# Designing a minibinder against YigI

The target is the bacterial medium/long-chain acyl-CoA thioesterase YigI.

Target sequence: MKAKAKQSSDARWATELVRERMKESQVITHLGFDVERVEKGHAVFLLDVRAHHKQIHGVVHGGILAALADTTAAIAAYSVVPRGTEIATVELKINYLEPVPGGRIKADARVLRAGRNFVVAECEIWNEDKSLAAKALLTFGAAAGHAIQE

Starting binder: SLSNSEILFKAIDQILEQAARQLRARGRALPPDAELAVESLRIDRESDDRAIVTLNHLVVRDDDDTERFVTVRATVDVRDGRVSVRIDELEMN

Modelled complex:
């Protein structure tokens, strides 16, 4: 028999999570990050590459890819913590593996562990041609005055 | 054209309302807040004017506190910045 946590205020709604992080985030709106999927411990976001994402060499700036990975992984992390919990990125490491010259890219983030104090997630960013553009590992902790689920 | 997020924001209340109506027609008692516990969502675009929205694991609690899971798949059509919703599948698991 399943636990009550899925219907309780301890669980975060996927639709509420998107509203809180997509609708009200000026960074997400300004950079054009869009949702494809959100589920417990897993999120997929899309970016249609535009000129303002690119650096002077005509490929997407690494900072944009880092922001996409951080955003996508944060949504995945929020999906495994109680509603009302605020988390913040403690550490992000990202490796840039192939350039992103344009097209629609996909960020796929998965929670690796949700502990009492930290959530650890990974994120892969894929080019439209299915080459792996970047791989990130992220750690999230509670924001000041909040606690992560036990 | 509308983004996936914009389609979702415009359509979600219609989807949940229509799903709740169909569940009540099948004899389910649905407390106001219980049917809103959506665990996951997916948005698949068929075109600029049509998306398939799948809401998985709507948690519905029966009178005996037994949890049921519902999967809703809806077609969302976009016209002139407005959305219309049709429930394609509603599955109790």
């Amino acid at each position: 028999m399943k636990a009550k946590a899925k219907q309780s205020s301890d669980a975060r709604w996927a639709t509420e999570l998107v509203r809180e992080r997509m609708k009200e985030s000026q960074v997400i709106t300004h950079l054009g990050f869009d949702v494809e999927r959100v589920e417990k411990g897993h999120a997929v976001f899309l970016l249609d590459v535009r000129a303002h994402h690119k650096q002077i060499h005509g490929v997407v700036h690494g900072g944009i890819l880092a922001a996409l990975a951080d955003t996508t992984a944060a949504i995945a992390a929020y999906s495994v913590v109680p509603r009302g919990t605020e988390i913040a990125t403690v550490e992000l490491k990202i490796n840039y593996l192939e350039p992103v010259p344009g097209g629609r890219i996909k960020a796929d983030a998965r929670v690796l562990r949700a502990g009492r104090n930290f959530v650890v997630a990974e994120c892969e960013i894929w080019n439209e041609d299915k080459s792996l553009a970047a791989k990130a590992l992220l750690t999230f902790g509670a924001a000041a005055g909040h606690a992560i689920q036990e | 054209s509308l983004s996936n997020s914009e389609i979702l924001f415009k359509a979600i209340d219609q989807i949940l309302e229509q799903a709740a109506r169909q569940l009540r027609a099948r004899g389910r008692a649905l407390p106001p807040d219980a049917e809103l516990a959506v665990e996951s969502l997916r948005i698949d675009r068929e075109s600029d004017d049509r998306a398939i929205v799948t809401l998985n694991h709507l948690v519905v609690r029966d009178d005996d506190d037994t949890e049921r899971f519902v999967t809703v798949r809806a077609t969302v059509d976009v016209r002139d910045g407005r959305v219309s919703v049709r429930i394609d599948e509603l599955e109790m698991n």

All structures and binding outcomes here are computed predictions, not assay measurements.

## Variant 1

Could you say whether E39R + R61V favours binding? Yes, it is predicted to. On the binder's first strand, Glu39 only grazes the target, whereas Arg39 lies against target Trp13, a natural partner for arginine's flat, cationic tip. On the third strand, Val61 gives up Arg61's contact with target Gln7. The pose shifts, and binder Glu35 pairs with target Arg19. This becomes the current lead.

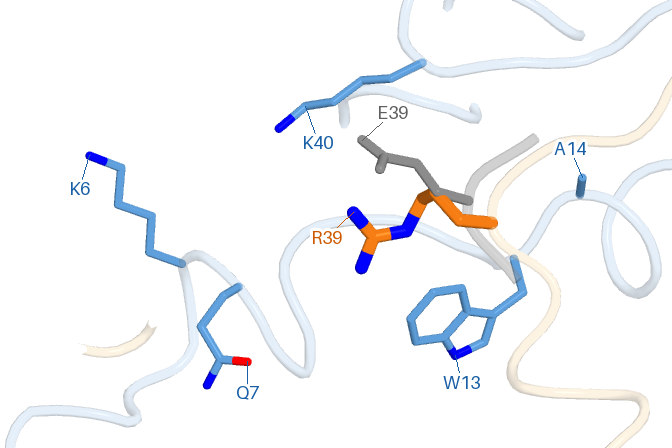
E39R near target Trp13 and Ala14, with the old side chain gray, the new one orange and target residues blue. The close-ups each come from a single predicted structure, whose polar contacts are dashed; a bond that most other predictions lack is treated as absent in the text.

## Variant 2

Does S5I + F9T make a better binder? Yes, in the prediction. In the binder's first helix, Ile5 keeps serine's backbone hydrogen bond to target Asp34 and adds packing against Met22, Lys23 and Val35, a surface suited to a hydrophobic side chain. Thr9 trades phenylalanine's packing on target Val18 and Arg19 for a backbone hydrogen bond to Arg19. As the pose shifts, binder Leu8 meets target Val18, and binder Asp13 forms a salt bridge with Arg19. Both changes are kept.

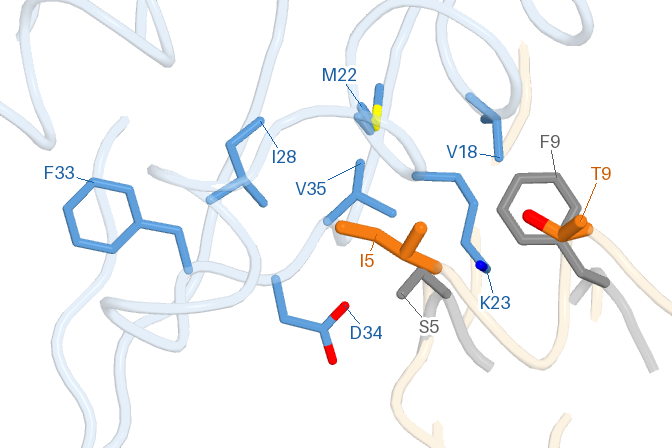
S5I + F9T near target Val18, Met22, Lys23 and Val35.

## Variant 3

Does I5S + L8W weaken or strengthen binding? It greatly weakens predicted binding, and no reliable pose emerges. Serine may be too small to replace Ile5 against target Met22, and tryptophan too bulky for Leu8's place on target Val18. The current lead stands.

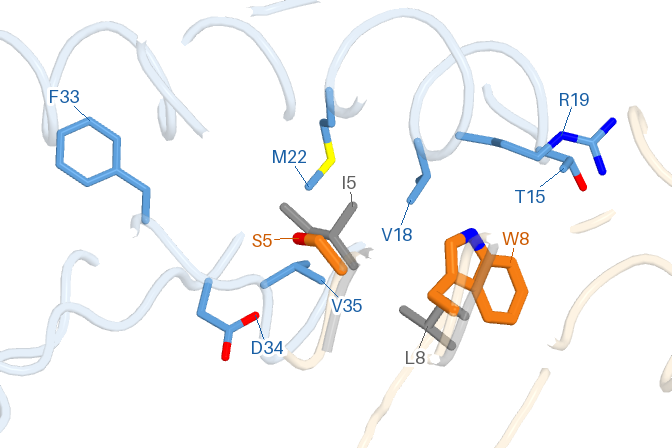
I5S + L8W near target Val18, Met22 and Val35.

## Variant 4

How does A37F + D62S rate? Most likely neutral for predicted binding. Binder Ala37 brushes target Trp13, and Phe37 finds no lasting contact despite its ring. Binder loop position 62 has no steady contact either way. Neither change is kept.

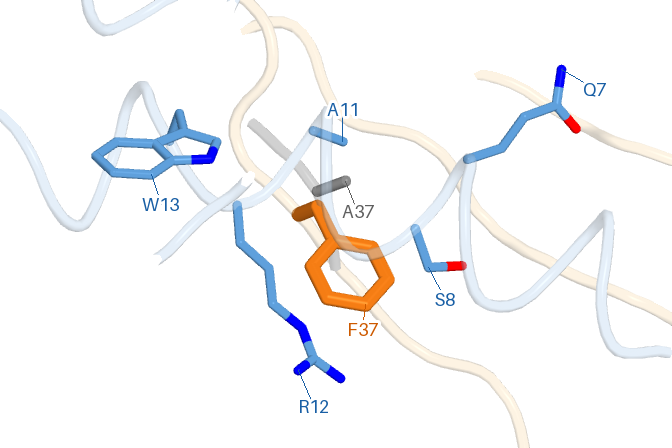
A37F near target Arg12 and Trp13.

## Variant 5

Is I5R + I43L harmful or helpful to the complex? Very harmful, as modelled. Binder Arg5 still reaches target Met22 and Lys23 but loses Val35, and brings positive charge near the lysine. Binder Leu43 keeps the backbone pairing with target Glu36 but loses isoleucine's packing there. Either loss could matter, and both changes are dropped.

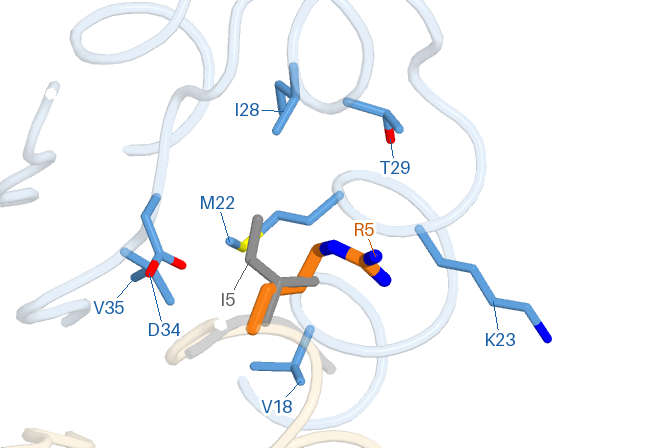
I5R near target Met22, Lys23 and Val35.

## Variant 6

Would you call N4D + V60I favourable? No, it is predicted to be far worse. Binder Asn4 hydrogen-bonds to the backbone of target Val35. Asp4 loses that bond and puts a negative charge beside target Asp34, and the pose shifts. Binder position 60 has no steady contact before or after, so Asp4 is the likelier cause.

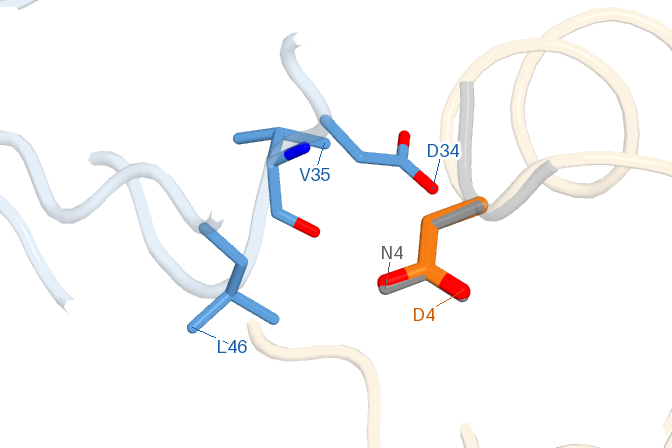
N4D near target Asp34 and Val35.

## Variant 7

Does A37E + I43V improve the binder? No, predicted binding is about the same. Binder Glu37 gains packing on target Ala11, while Val43 keeps its backbone bond to target Glu36 but no longer packs there. Binder Ile12 also loses target Thr15. Gains and losses may cancel, and the current lead stays.

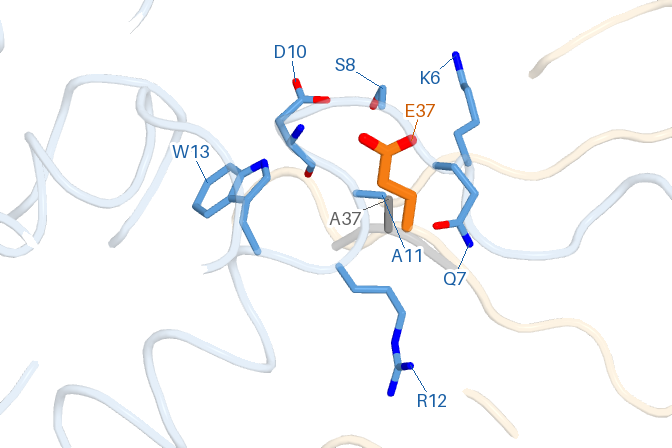
A37E near target Ala11, Arg12 and Trp13.

## Variant 8

Does N4K + A34Q strengthen or weaken the interaction? It is predicted to weaken it sharply. Binder Lys4 might seem a good match for target Asp34, but it forms no salt bridge and loses asparagine's bond to the Val35 backbone. Binder loop position 34 holds no contact as either residue. This suggests that position 4 needs hydrogen-bond geometry more than charge.

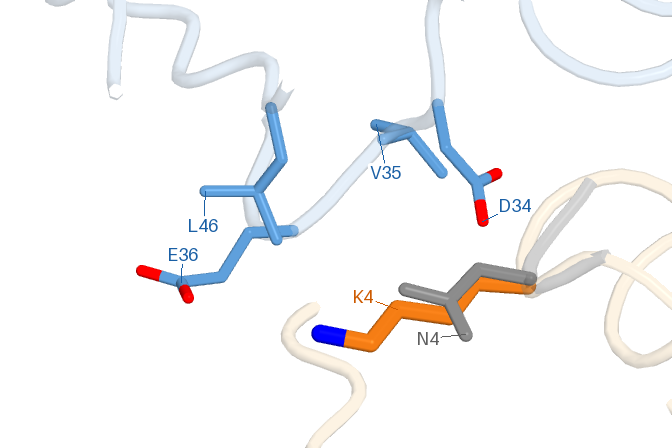
N4K near target Asp34, Val35 and Glu36.

## Variant 9

How should N4A + E35R be rated? Most likely very harmful to predicted binding, with no trustworthy pose. Alanine cannot make binder Asn4's side-chain bond to target Val35. Binder Glu35 only skims target Trp13 in the current lead, though reversing its charge may also contribute.

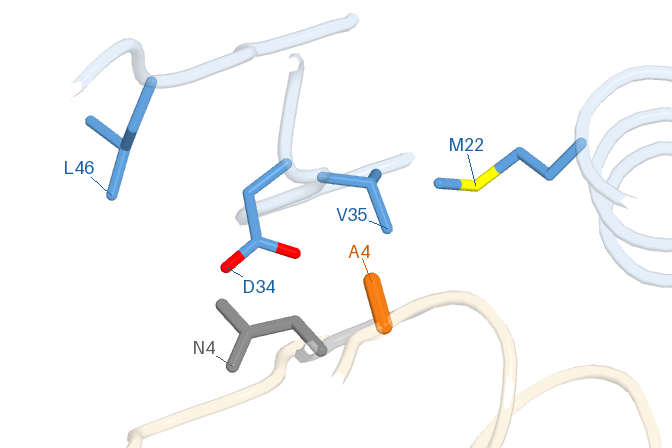
N4A near target Asp34 and Val35.

## Variant 10

Does I5M + E35M help or harm the complex? It harms it in the model. Binder Met5 keeps target Met22 and Val35 but exchanges Lys23 for Ile28, while binder Met35 goes from glutamate's faint touch on target Trp13 to packing on Arg12. The pose shifts, and binder Thr9 loses its bond to target Arg19. Flexible methionine may seat the helix less well than branched isoleucine.

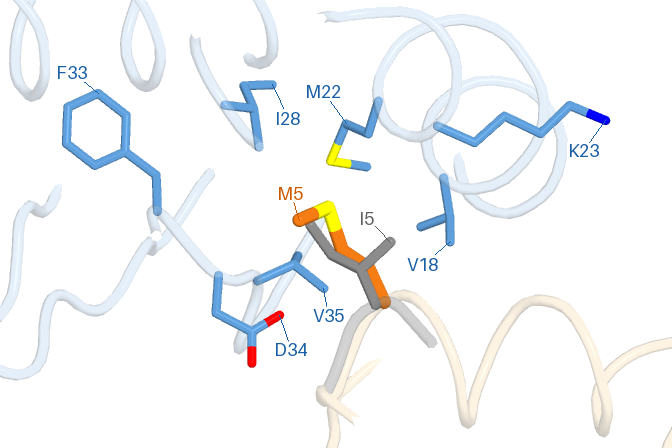
I5M near target Met22, Lys23, Ile28 and Val35.

## Variant 11

Could you say whether S40G + R42M is favourable? It is predicted to be neutral. Binder Met42 packs on target Arg37 and removes the like-charge pairing of Arg42, but binder Gly40 gives up serine's packing on target Glu39. These effects may offset each other, and neither change is kept.

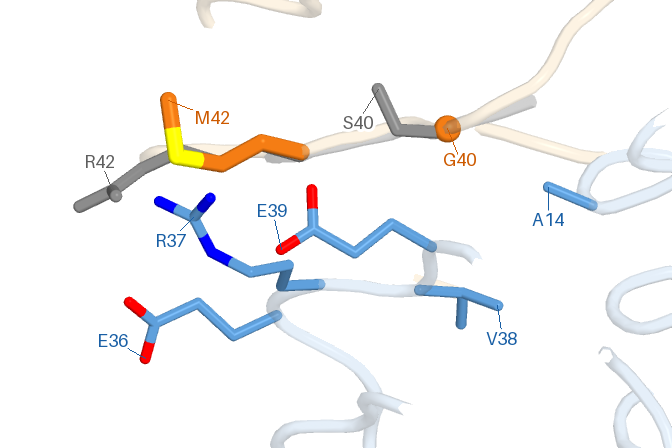
S40G + R42M near target Arg37, Val38 and Glu39.

## Variant 12

Does L36I + A37E + S40N + R42K make a better binder? No, a far worse one in the prediction, without a dependable pose. All four lie on the binder's first strand, where Leu36 and Ala37 graze target Trp13, Ser40 meets target Glu39, and Arg42 sits near target Arg37. A37E is tolerated in variant 7, which points to the other changes or their combination, but the contacts offer no explanation.

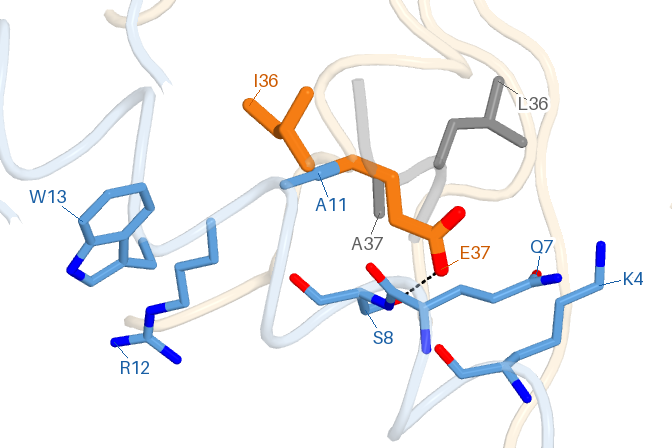
A37E + L36I near target Ala11, Arg12 and Trp13.

## Variant 13

Does A37K + L58I + D62G + D65P weaken or strengthen binding? It strengthens predicted binding. Binder Lys37 packs on target Trp13, which alanine only brushes, plausibly laying its long chain along the ring. Binder positions 58, 62 and 65 have no steady contact before or after, but could influence the fold. Binder Val59 also reaches Trp13, while binder Arg39 and Ser40 gain hydrogen bonds to the target's Ala11 backbone and Glu39, respectively. The credit cannot be divided, and all four changes enter the current lead.

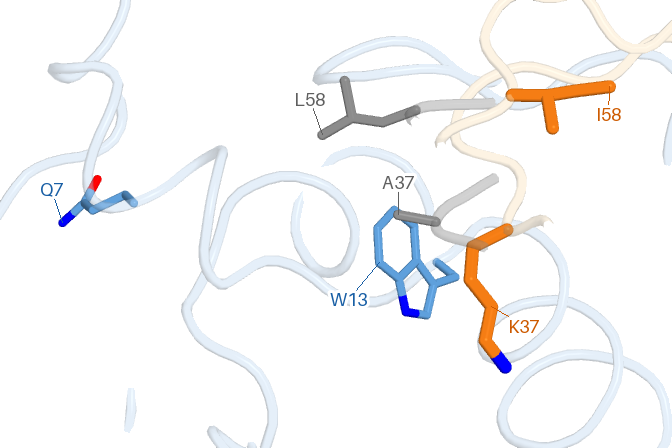
A37K + L58I near target Gln7 and Trp13.

## Variant 14

How does I5S + L8G + K37F + R39E rate? Most likely very harmful to predicted binding. On the binder helix, Ser5 retains packing only on target Met22, and Gly8 loses target Val18. On the strand, Phe37 and Glu39 both give up target Trp13, with Phe37 moving to Arg12. Binder Val38 also loses its backbone bond to target Ala14. Both contact patches erode together.

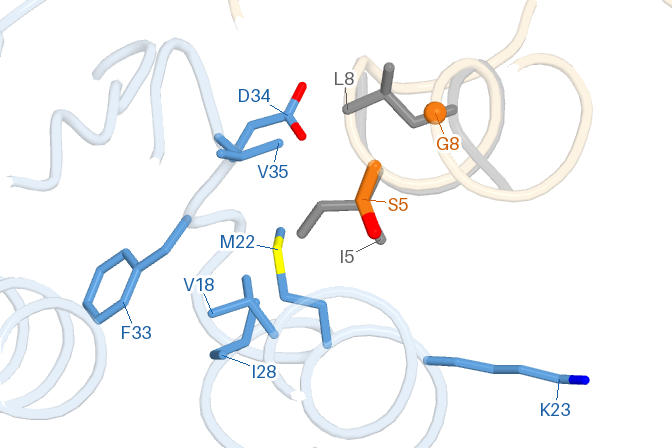
I5S + L8G near target Val18, Met22 and Val35.

## Variant 15

Is N4K + I12K + R39F + S40A helpful or harmful? Very harmful, as computed, and no pose is convincing. The changes remove the binder side chains that hydrogen-bond to target Val35, Ala11 and Glu39, and replace Ile12 on target Thr15 with a charged residue. N4K also appears in the much poorer variant 8, making it one suspect.

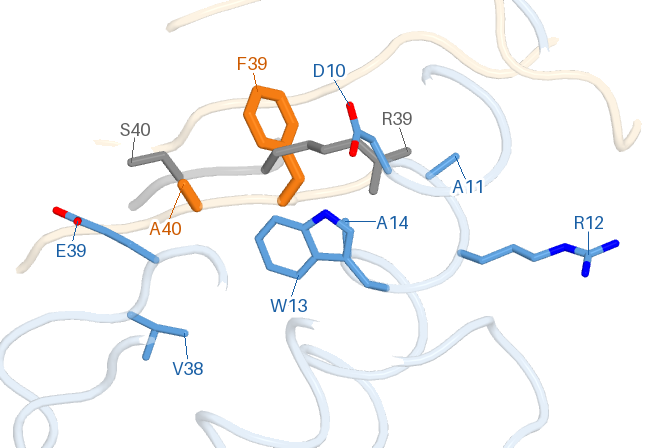
R39F + S40A near target Ala11, Trp13 and Glu39.

## Variant 16

Would you say I12K + K37L is favourable? No, it is predicted to be unfavourable. Binder Lys12 packs on target Thr15 as isoleucine does, but Leu37 loses lysine's hold on target Trp13. Binder Asp13 loses its salt bridge to target Arg19, perhaps because neighbouring Lys12 competes for it. The hydrogen bonds from binder Arg39 and Ser40 also disappear. The current lead stands.

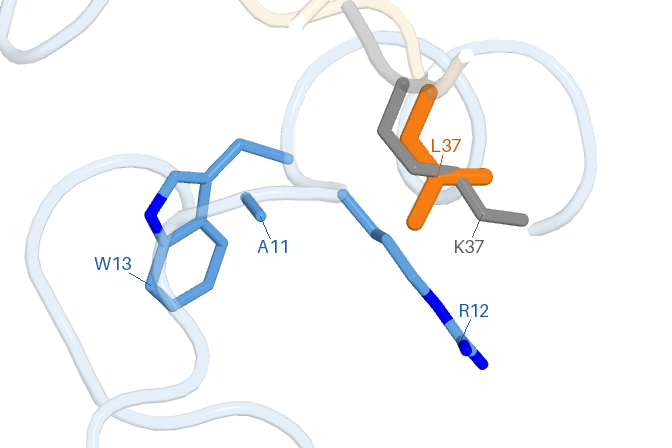
K37L near target Ala11, Arg12 and Trp13.

## What YigI wants from a binder

Variant 13 is the best design overall, carrying S5I + F9T + A37K + E39R + L58I + R61V + D62G + D65P. Its predicted binding is far better than the starting binder's, and its interface is modelled with confidence.

Final binder: SLSNIEILTKAIDQILEQAARQLRARGRALPPDAELKVRSLRIDRESDDRAIVTLNHIVVVGDDPTERFVTVRATVDVRDGRVSVRIDELEMN

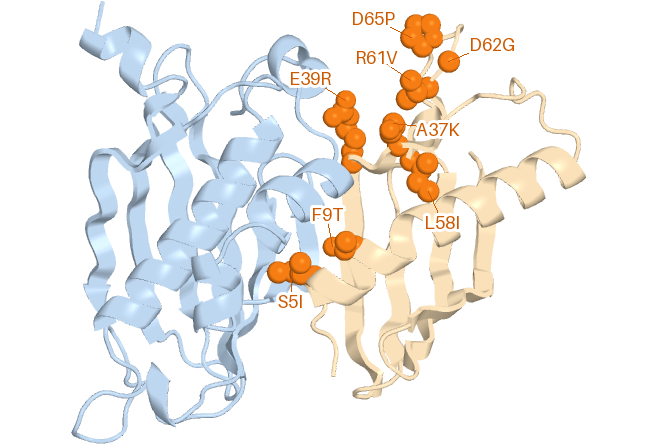
The final complex, with the target pale blue, the binder pale orange and side chains that differ from the start as orange spheres.

On the binder helix, the predictions favour Asn4 bonding to the target's Val35 backbone, branched hydrophobic Ile5 against target Met22, Lys23 and Val35, and medium-sized Leu8 on target Val18. Binder Ile12 covers target Thr15, and acidic Asp13 pairs with target Arg19.

On the binder's first strand, they favour backbone bonds from positions 38, 41 and 43 to target Ala14, Val38 and Glu36, respectively, with small, polar Ser40 meeting target Glu39. Long, cationic Lys37 and Arg39 gather around target Trp13, joined by Val59 and Val61 from the third strand.

Since changes always come in groups, these preferences are inferences. The predictions argue against replacing binder Asn4 or Ile5, making position 8 tiny or bulky, or giving up the packing on target Trp13.